Antibody substitutions against a zinc ribbon protein

The target is a zinc ribbon domain-containing protein from Evtepia sp.

Target sequence: MCQCCGMPLEESILSQEPDGTPNVAYCQWCYTGGKFVYETQEALIDLLSHHLAHPQWPPEQVRAHLAQLLPQLDHWRDRGEE

Starting heavy and light variable domains, each numbered sequentially: VH: QVQLTESGPGLVAPSQSLSITCTVSGFSLTSHLIHWVRQPPGKGLEWLVVIFGSGIKFYNSALKSRLSISKDNSKSQVFLKMNSLQTDDTAMYYCARLDRTYYWGQGTTLTVSS VL: DIELTQSPATLSVTPGDSVSLSCRASQSVKGRLHWYQQKSHESPRLLIKYISQSVSGIPSRFSGSGSGTDFTLSINSVETEDFGMYFCQQDLFPHRTFGGGTKLEIK

Predicted complex (target, then binder):
Amino acid sequence: MCQCCGMPLEESILSQEPDGTPNVAYCQWCYTGGKFVYETQEALIDLLSHHLAHPQWPPEQVRAHLAQLLPQLDHWRDRGEE
Amino acid sequence: QVQLTESGPGLVAPSQSLSITCTVSGFSLTSHLIHWVRQPPGKGLEWLVVIFGSGIKFYNSALKSRLSISKDNSKSQVFLKMNSLQTDDTAMYYCARLDRTYYWGQGTTLTVSS
Amino acid sequence: DIELTQSPATLSVTPGDSVSLSCRASQSVKGRLHWYQQKSHESPRLLIKYISQSVSGIPSRFSGSGSGTDFTLSINSVETEDFGMYFCQQDLFPHRTFGGGTKLEIK
Repeated sequence: MCQCCGMPLEESILSQEPDGTPNVAYCQWCYTGGKFVYETQEALIDLLSHHLAHPQWPPEQVRAHLAQLLPQLDHWRDRGEE
Repeated sequence: QVQLTESGPGLVAPSQSLSITCTVSGFSLTSHLIHWVRQPPGKGLEWLVVIFGSGIKFYNSALKSRLSISKDNSKSQVFLKMNSLQTDDTAMYYCARLDRTYYWGQGTTLTVSS
Repeated sequence: DIELTQSPATLSVTPGDSVSLSCRASQSVKGRLHWYQQKSHESPRLLIKYISQSVSGIPSRFSGSGSGTDFTLSINSVETEDFGMYFCQQDLFPHRTFGGGTKLEIK
């Protein structure tokens, strides 16, 4: 899975380094041109909860799931406060 | 060689449902994303939905209550369904690959008219 | 939702002129802004990706620039085959948004 947003990875959505080398840890939307796109977990959770929500998984439940998941991923764990 | 081909009913009455098919060749639906995009006559492009190789889906938020997408990987087919059609749903409907490589189908016209 | 506003809606020029087409985003697209050409009765064709990156098979007279929310497609010395519609497109997330388009037509 993407170590920034938790999306299941597949080859066509892998991020690329500026030299074109695939980065197998992240999706193309989280890591673009050698840079991480989202500055905070809150910004990413807001975006994902808006887009992933549906009648059987309302935004508040998506948000709660992401709030539990994202801190465990490498990108956010490595950027955690000391 | 990569090809995408749309097929649909052409003419549909208001309030009915649209069902259109994208048939692909030259690649596997398990390894590529397929997008649907529409274009009303003389107007711009409107993105509708994407389905991932894994089956994950993302919808245009304004249309998501009327849209569904599915696929049959073994038949190399992606299916778009839209409910409660109105005359302003009249458009050319395209399926496309839009991630790293860019391939568009030729489109299929839907006319919604009594 | 990210809106893309293109201007002008129509641009009338003589072949040989150089032109600039504008695309403005309602918020930062983080460099994920692409340009398409669409000729009458054809599917869209990608011209420029990621603001300014060239696309194989596209003439060098097409170039892109901009940052943040303001982007420009430039066509140096327009040729007769360049007349048609031009769209900007963003993909900050798997969702896509297209601009309303600019029609490039012969004067």

All structures and effects on binding here are computational predictions, not measurements.

Q: Heavy R100 hydrogen-bonds to the backbone of target S12 and L14, light R32 bonds to target Q28 and T32, and light P94 rests against target W29. Is binding stronger or weaker with R to Y at heavy position 100, R to K at light 32 and P to A at light 94?

A: Much weaker, by prediction. The mutant has no reliable placement on the target, so there are no new contacts to explain why. The starting design remains the template for further substitutions.

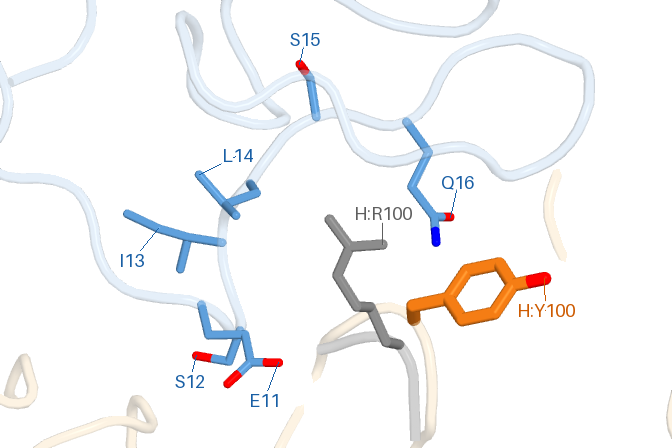
Heavy R to Y at 100, overlaid on the template's pose near target S12 and L14, with the old side chain gray, the new orange and the target blue. Each close-up shows one of several predicted models, with close polar atoms joined by dashes; the description keeps to bonds found in a majority of the models.

Q: Light Y50 grazes target Q28 and T32. Do Y to F at light 50, R to K at light 32 and P to S at light 94 help or hinder?

A: They are predicted to hinder greatly, leaving no dependable pose. Even the chemically mild substitutions trim hydrogen-bonding groups, which may matter here.

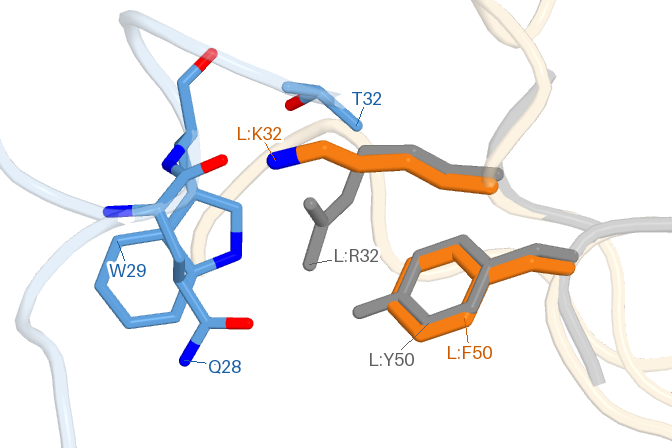
Light R to K at 32 and Y to F at 50, overlaid on the template's pose near target Q28 and T32.

Q: Light H95 leans on target H51. Would H to A at light 95, P to S at light 94 and R to N at heavy 100 give a firmer hold?

A: No, a far looser one is predicted, with no trustworthy pose. Losing proline's rigid ring, as in both earlier mutants, may unsettle CDR-L3.

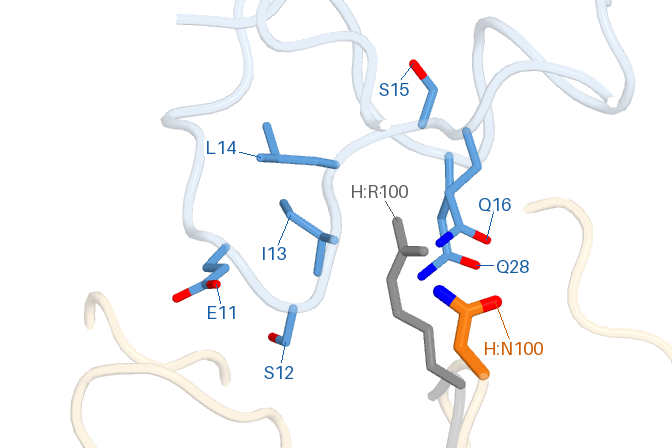
Heavy R to N at 100, overlaid on the template's pose near target S12, L14 and Q28.

Q: Light K30 touches target V37. Is binding stronger or weaker with the light substitutions K to W at 30, R to Y at 32, P to Y at 94 and H to Q at 95?

A: Much weaker, as computed, and the placement is uncertain. The added aromatic rings may crowd the interface.

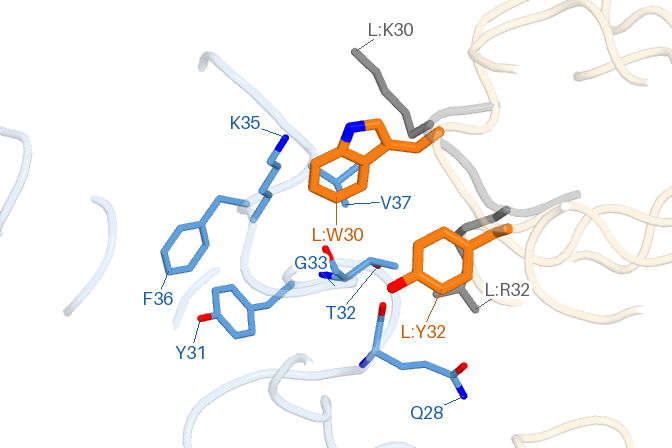
Light K to W at 30 and R to Y at 32, overlaid on the template's pose near target T32 and V37.

Q: Heavy H32 brushes target E10 and S12, heavy I56 meets target P8, and light F93 nestles against target helix residues L47, L48 and H51. What is your verdict on H to R at heavy 32, I to W at heavy 56, R to N at light 32 and F to V at light 93?

A: A predicted hindrance, so the template stays. Heavy R32 adds little, while heavy W56 spreads across target G6, M7, P8 and L52. But light N32 loses the arginine's hydrogen bonds, and light V93 no longer reaches the helix. Those losses probably outweigh the gain.

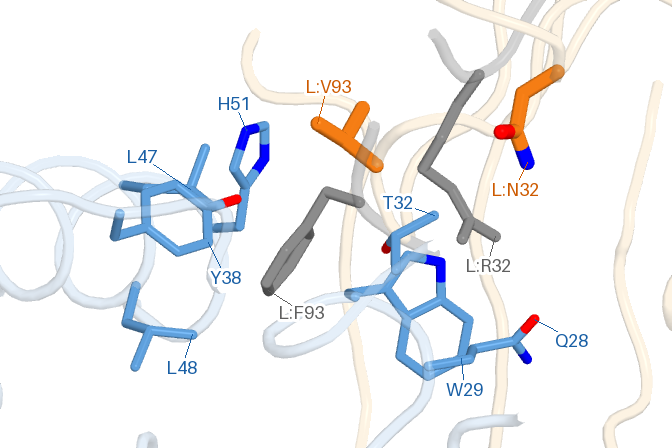
Light F to V at 93 and R to N at 32, near target Q28, T32, L47 and H51.

Q: Heavy K57 and light V55 have no lasting target contact. Would K to I at heavy 57, R to N at heavy 100 and V to E at light 55 tighten the hold?

A: No, the predicted hold is about as before, and the template is kept. Heavy I57 forms a backbone hydrogen bond with target A53, heavy N100 bonds to target Q28 instead, and light E55 stays uninvolved. Arginine therefore seems dispensable at heavy 100.

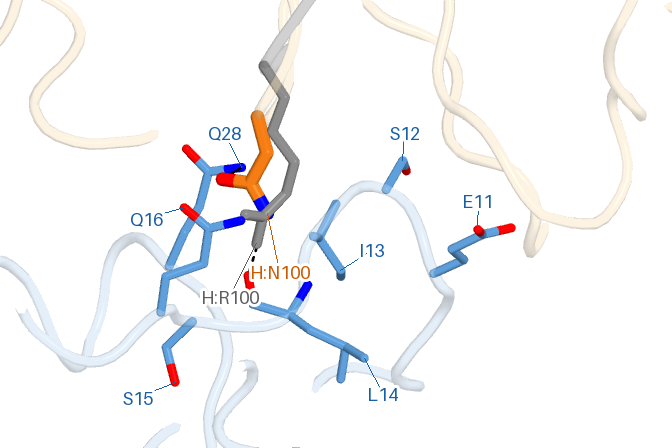
Heavy R to N at 100, near target S12, L14 and Q28.

Q: The backbone of heavy S54 bonds to target E10. Is binding stronger or weaker with S to L at heavy 54, K to I at heavy 57, R to Q at heavy 100 and R to H at light 32?

A: Stronger, by prediction, and this mutant becomes the template. Heavy L54 keeps the backbone bond and also lies against E10. Heavy Q100 preserves the bonds to target S12 and L14, while heavy I57 makes no lasting contact. Light H32 sets its ring against target W29 and T32, still bonding to T32. Adding packing while retaining hydrogen bonds plausibly helps, though no single substitution can be credited.

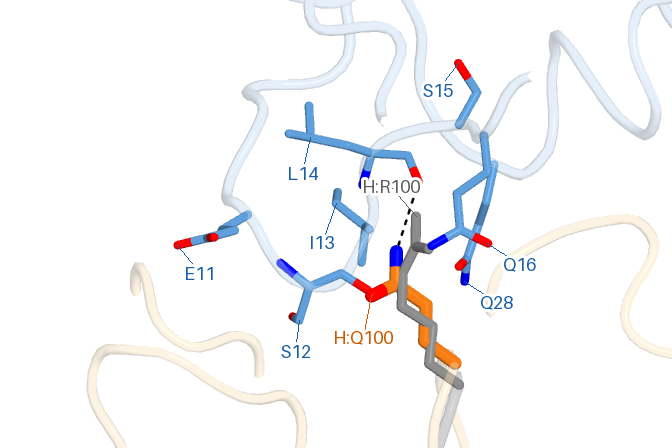
Heavy R to Q at 100, near target S12 and L14.

Q: Heavy S31 bonds through its backbone to target S12, heavy L33 touches target E10 and I13, and light L92 touches target L47. Do S to A at heavy 31, L to R at heavy 33 and L to Y at light 92 help or hinder?

A: They hinder greatly in the prediction, and no convincing pose emerges. A long, charged arginine may fit poorly against the hydrophobic I13.

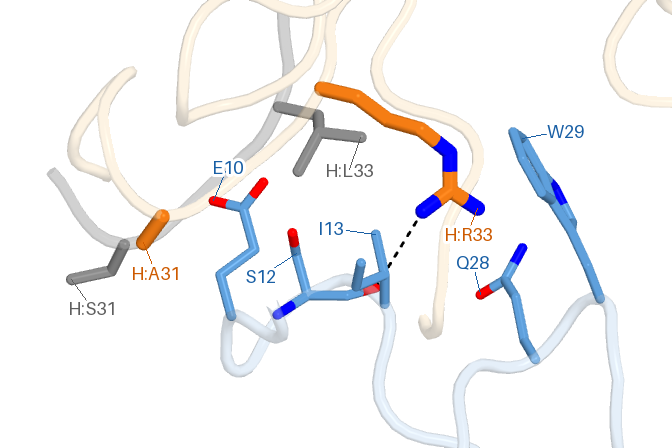
Heavy L to R at 33 and S to A at 31, near target E10, S12 and I13.

Q: The backbones of heavy G53 and light D91 bond to target E10 and W29, respectively. Would G to R at heavy 53, I to M at heavy 56, H to R at light 32 and D to I at light 91 hold more firmly?

A: No, far less firmly by prediction, with the pose unresolved. Light R32 worked in the starting design, so suspicion falls elsewhere, perhaps on disturbing those backbone bonds.

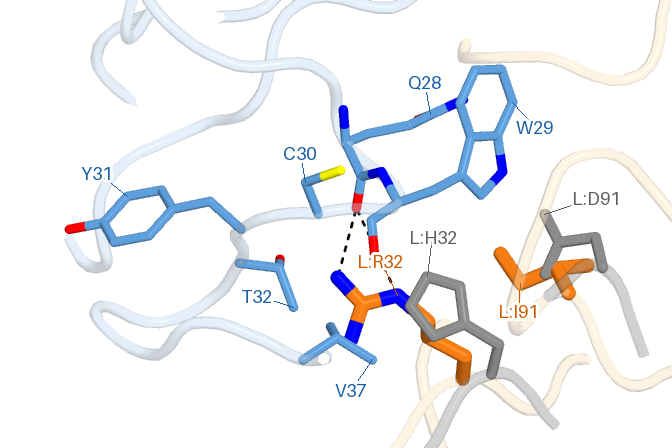
Light H to R at 32 and D to I at 91, near target Q28, W29 and T32.

Q: Light P94 now touches target M7 as well as W29. Is binding stronger or weaker with L to R at heavy 54 and, in the light chain, H to F at 32, L to I at 92 and P to F at 94?

A: Much weaker, as modelled, with no reliable placement. Phenylalanine cannot make histidine's bond to target T32, and the proline is gone again. Either could contribute.

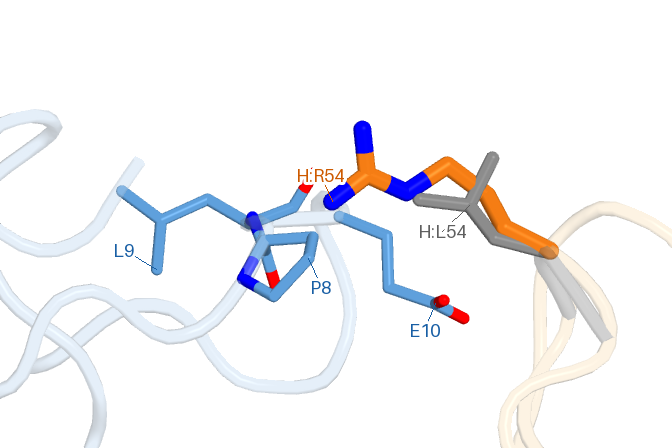
Heavy L to R at 54, overlaid on the template's pose near target P8, L9 and E10.

Q: Light K30 now meets target V37 and Y38. What is your verdict on G to N at heavy 53, K to I at light 30 and P to F at light 94?

A: A large predicted hindrance, without a dependable pose. Glycine and proline each have unusual backbone preferences, so replacing them may reshape the contacting loops.

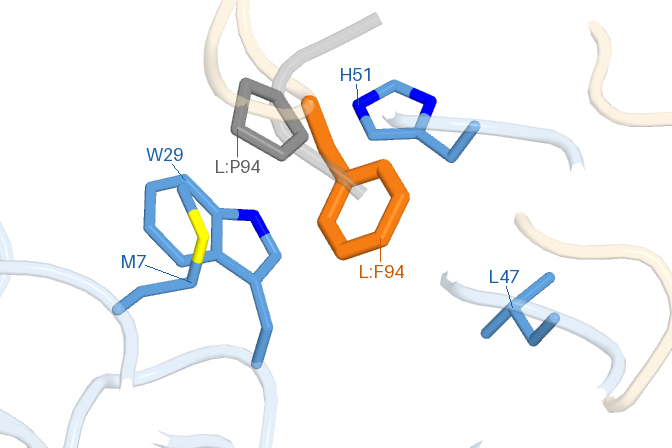
Light P to F at 94, near target M7 and W29.

Q: In the light chain, V55 has no lasting contact, L92 touches target L47, and H95 originally leaned on target H51. Would V to E at 55, L to Y at 92 and H to A at 95 give a firmer hold?

A: Yes, a firmer hold is predicted, and this mutant becomes the template. Light Y92 spans target V37, Y38 and L47, with a backbone bond to Y38. Light A95 only grazes H51, and light E55 stays uninvolved. Elsewhere, light K30 gains a salt bridge to target E39 and heavy S61 a hydrogen bond to target H50. Tyrosine's broad ring is a plausible contributor, which suggests that its earlier poor showing came from the accompanying heavy substitutions.

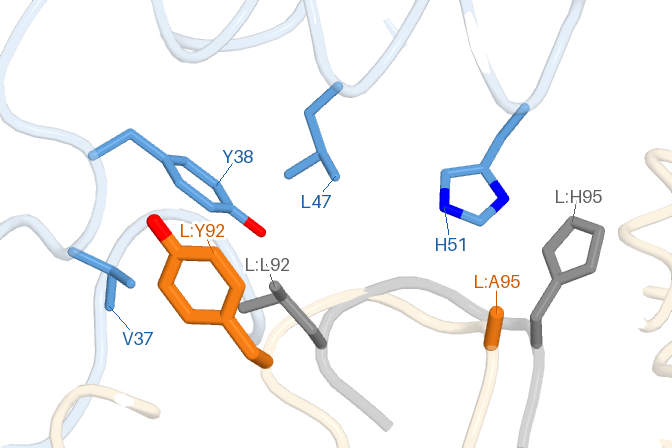
Light L to Y at 92 and H to A at 95, near target V37, Y38, L47 and H51.

Q: Heavy Q100 no longer has a lasting contact in this template. Is binding stronger or weaker with L to K at heavy 54, Q to K at heavy 100, Y to W at light 92 and A to R at light 95?

A: Much weaker, by prediction, and the placement is uncertain. Extra bulk in CDR-L3 or added positive charge might be responsible.

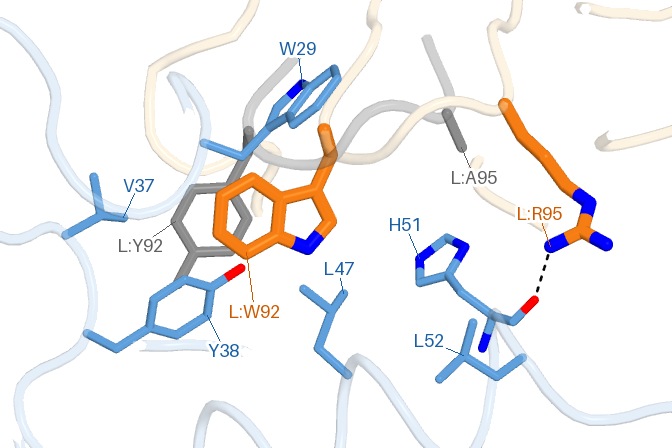
Light Y to W at 92 and A to R at 95, near target Y38, L47 and H51.

Q: Heavy F52 sits among target M7, E10, I13 and W29. Do L to R at heavy 33, F to Y at heavy 52, D to S at light 91 and Y to N at light 92 help or hinder?

A: They are predicted to hinder greatly, leaving no credible pose. The heavy substitutions bring polar groups to a largely hydrophobic patch, where they may lack partners.

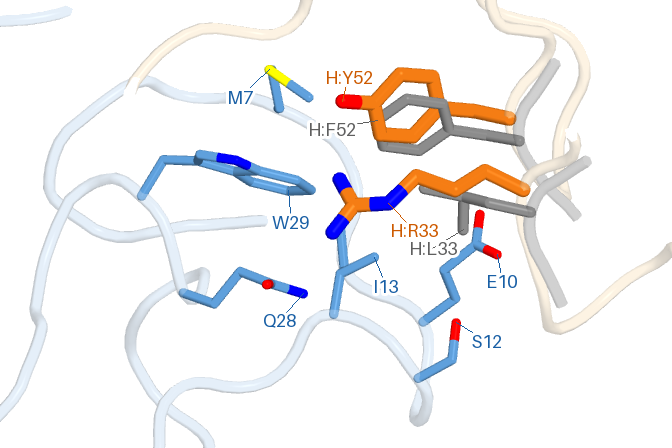
Heavy F to Y at 52 and L to R at 33, overlaid on the template's pose near target M7, I13 and W29.

Q: Heavy F58 covers target M7, H51 and L52, and light Y50 touches target T32. Would S to G at heavy 31, F to S at heavy 58, Y to K at light 50 and F to L at light 93 tighten the hold?

A: No, a far looser hold is computed, with the pose unresolved. Removing the aromatic rings that cover the target's helix is a likely cause.

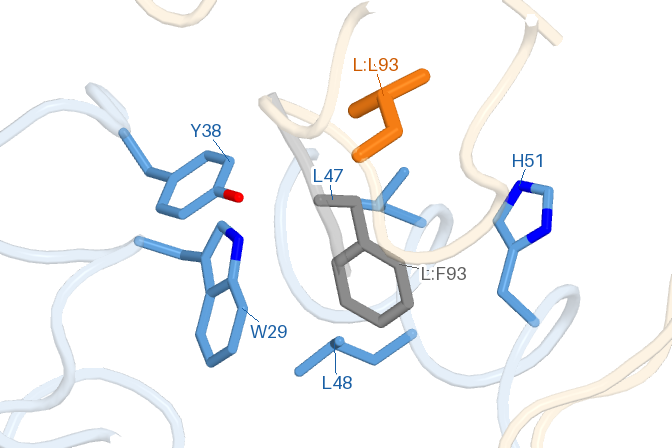
Light F to L at 93, near target L47, L48 and H51.

Q: Light G31 has no lasting contact. Is binding stronger or weaker with F to W at heavy 52, G to S at heavy 53, G to N at light 31 and Y to L at light 92?

A: Much weaker, by prediction, with no trustworthy placement. CDR-H2 may lack room for larger residues at 52 and 53.

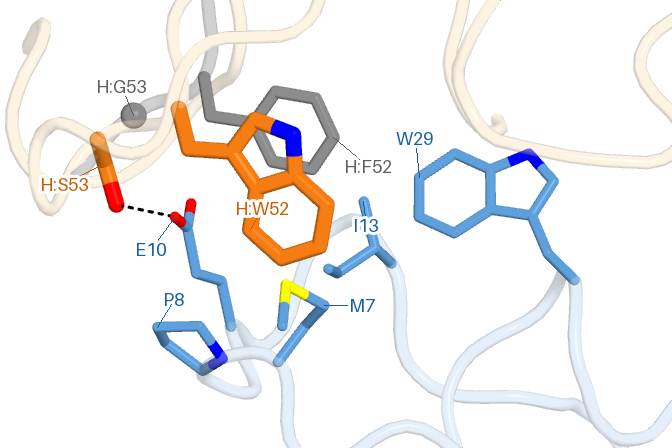
Heavy F to W at 52 and G to S at 53, near target M7, E10, I13 and W29.

The best design is the last template, predicted to bind far better than the start. It carries heavy L54, I57 and Q100 with light H32, E55, Y92 and A95: VH: QVQLTESGPGLVAPSQSLSITCTVSGFSLTSHLIHWVRQPPGKGLEWLVVIFGLGIIFYNSALKSRLSISKDNSKSQVFLKMNSLQTDDTAMYYCARLDQTYYWGQGTTLTVSS VL: DIELTQSPATLSVTPGDSVSLSCRASQSVKGHLHWYQQKSHESPRLLIKYISQSESGIPSRFSGSGSGTDFTLSINSVETEDFGMYFCQQDYFPARTFGGGTKLEIK

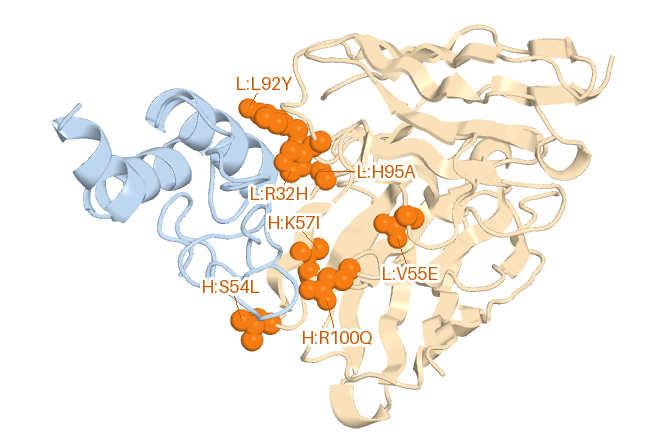
The final complex, with the target pale blue, the antibody pale orange and the substituted side chains as orange spheres.

The predictions favor hydrophobic cover for target M7, I13 and W29, supplied by heavy L33 and F52 and light P94. They favor phenylalanines at heavy 58 and light 93 against the target's helix, and tyrosine at light 92 across target V37, Y38 and L47. Target T32 suits a hydrogen-bonding ring at light 32, target E39 a lysine at light 30, and target E10 the backbone of heavy G53 and L54. Heavy 100 and light 95 appear more forgiving.

The predictions disfavor replacing light P94 or heavy G53, putting arginine at heavy 33, altering heavy F52 and shrinking light F93. Because substitutions always came in groups, each of these preferences is an inference.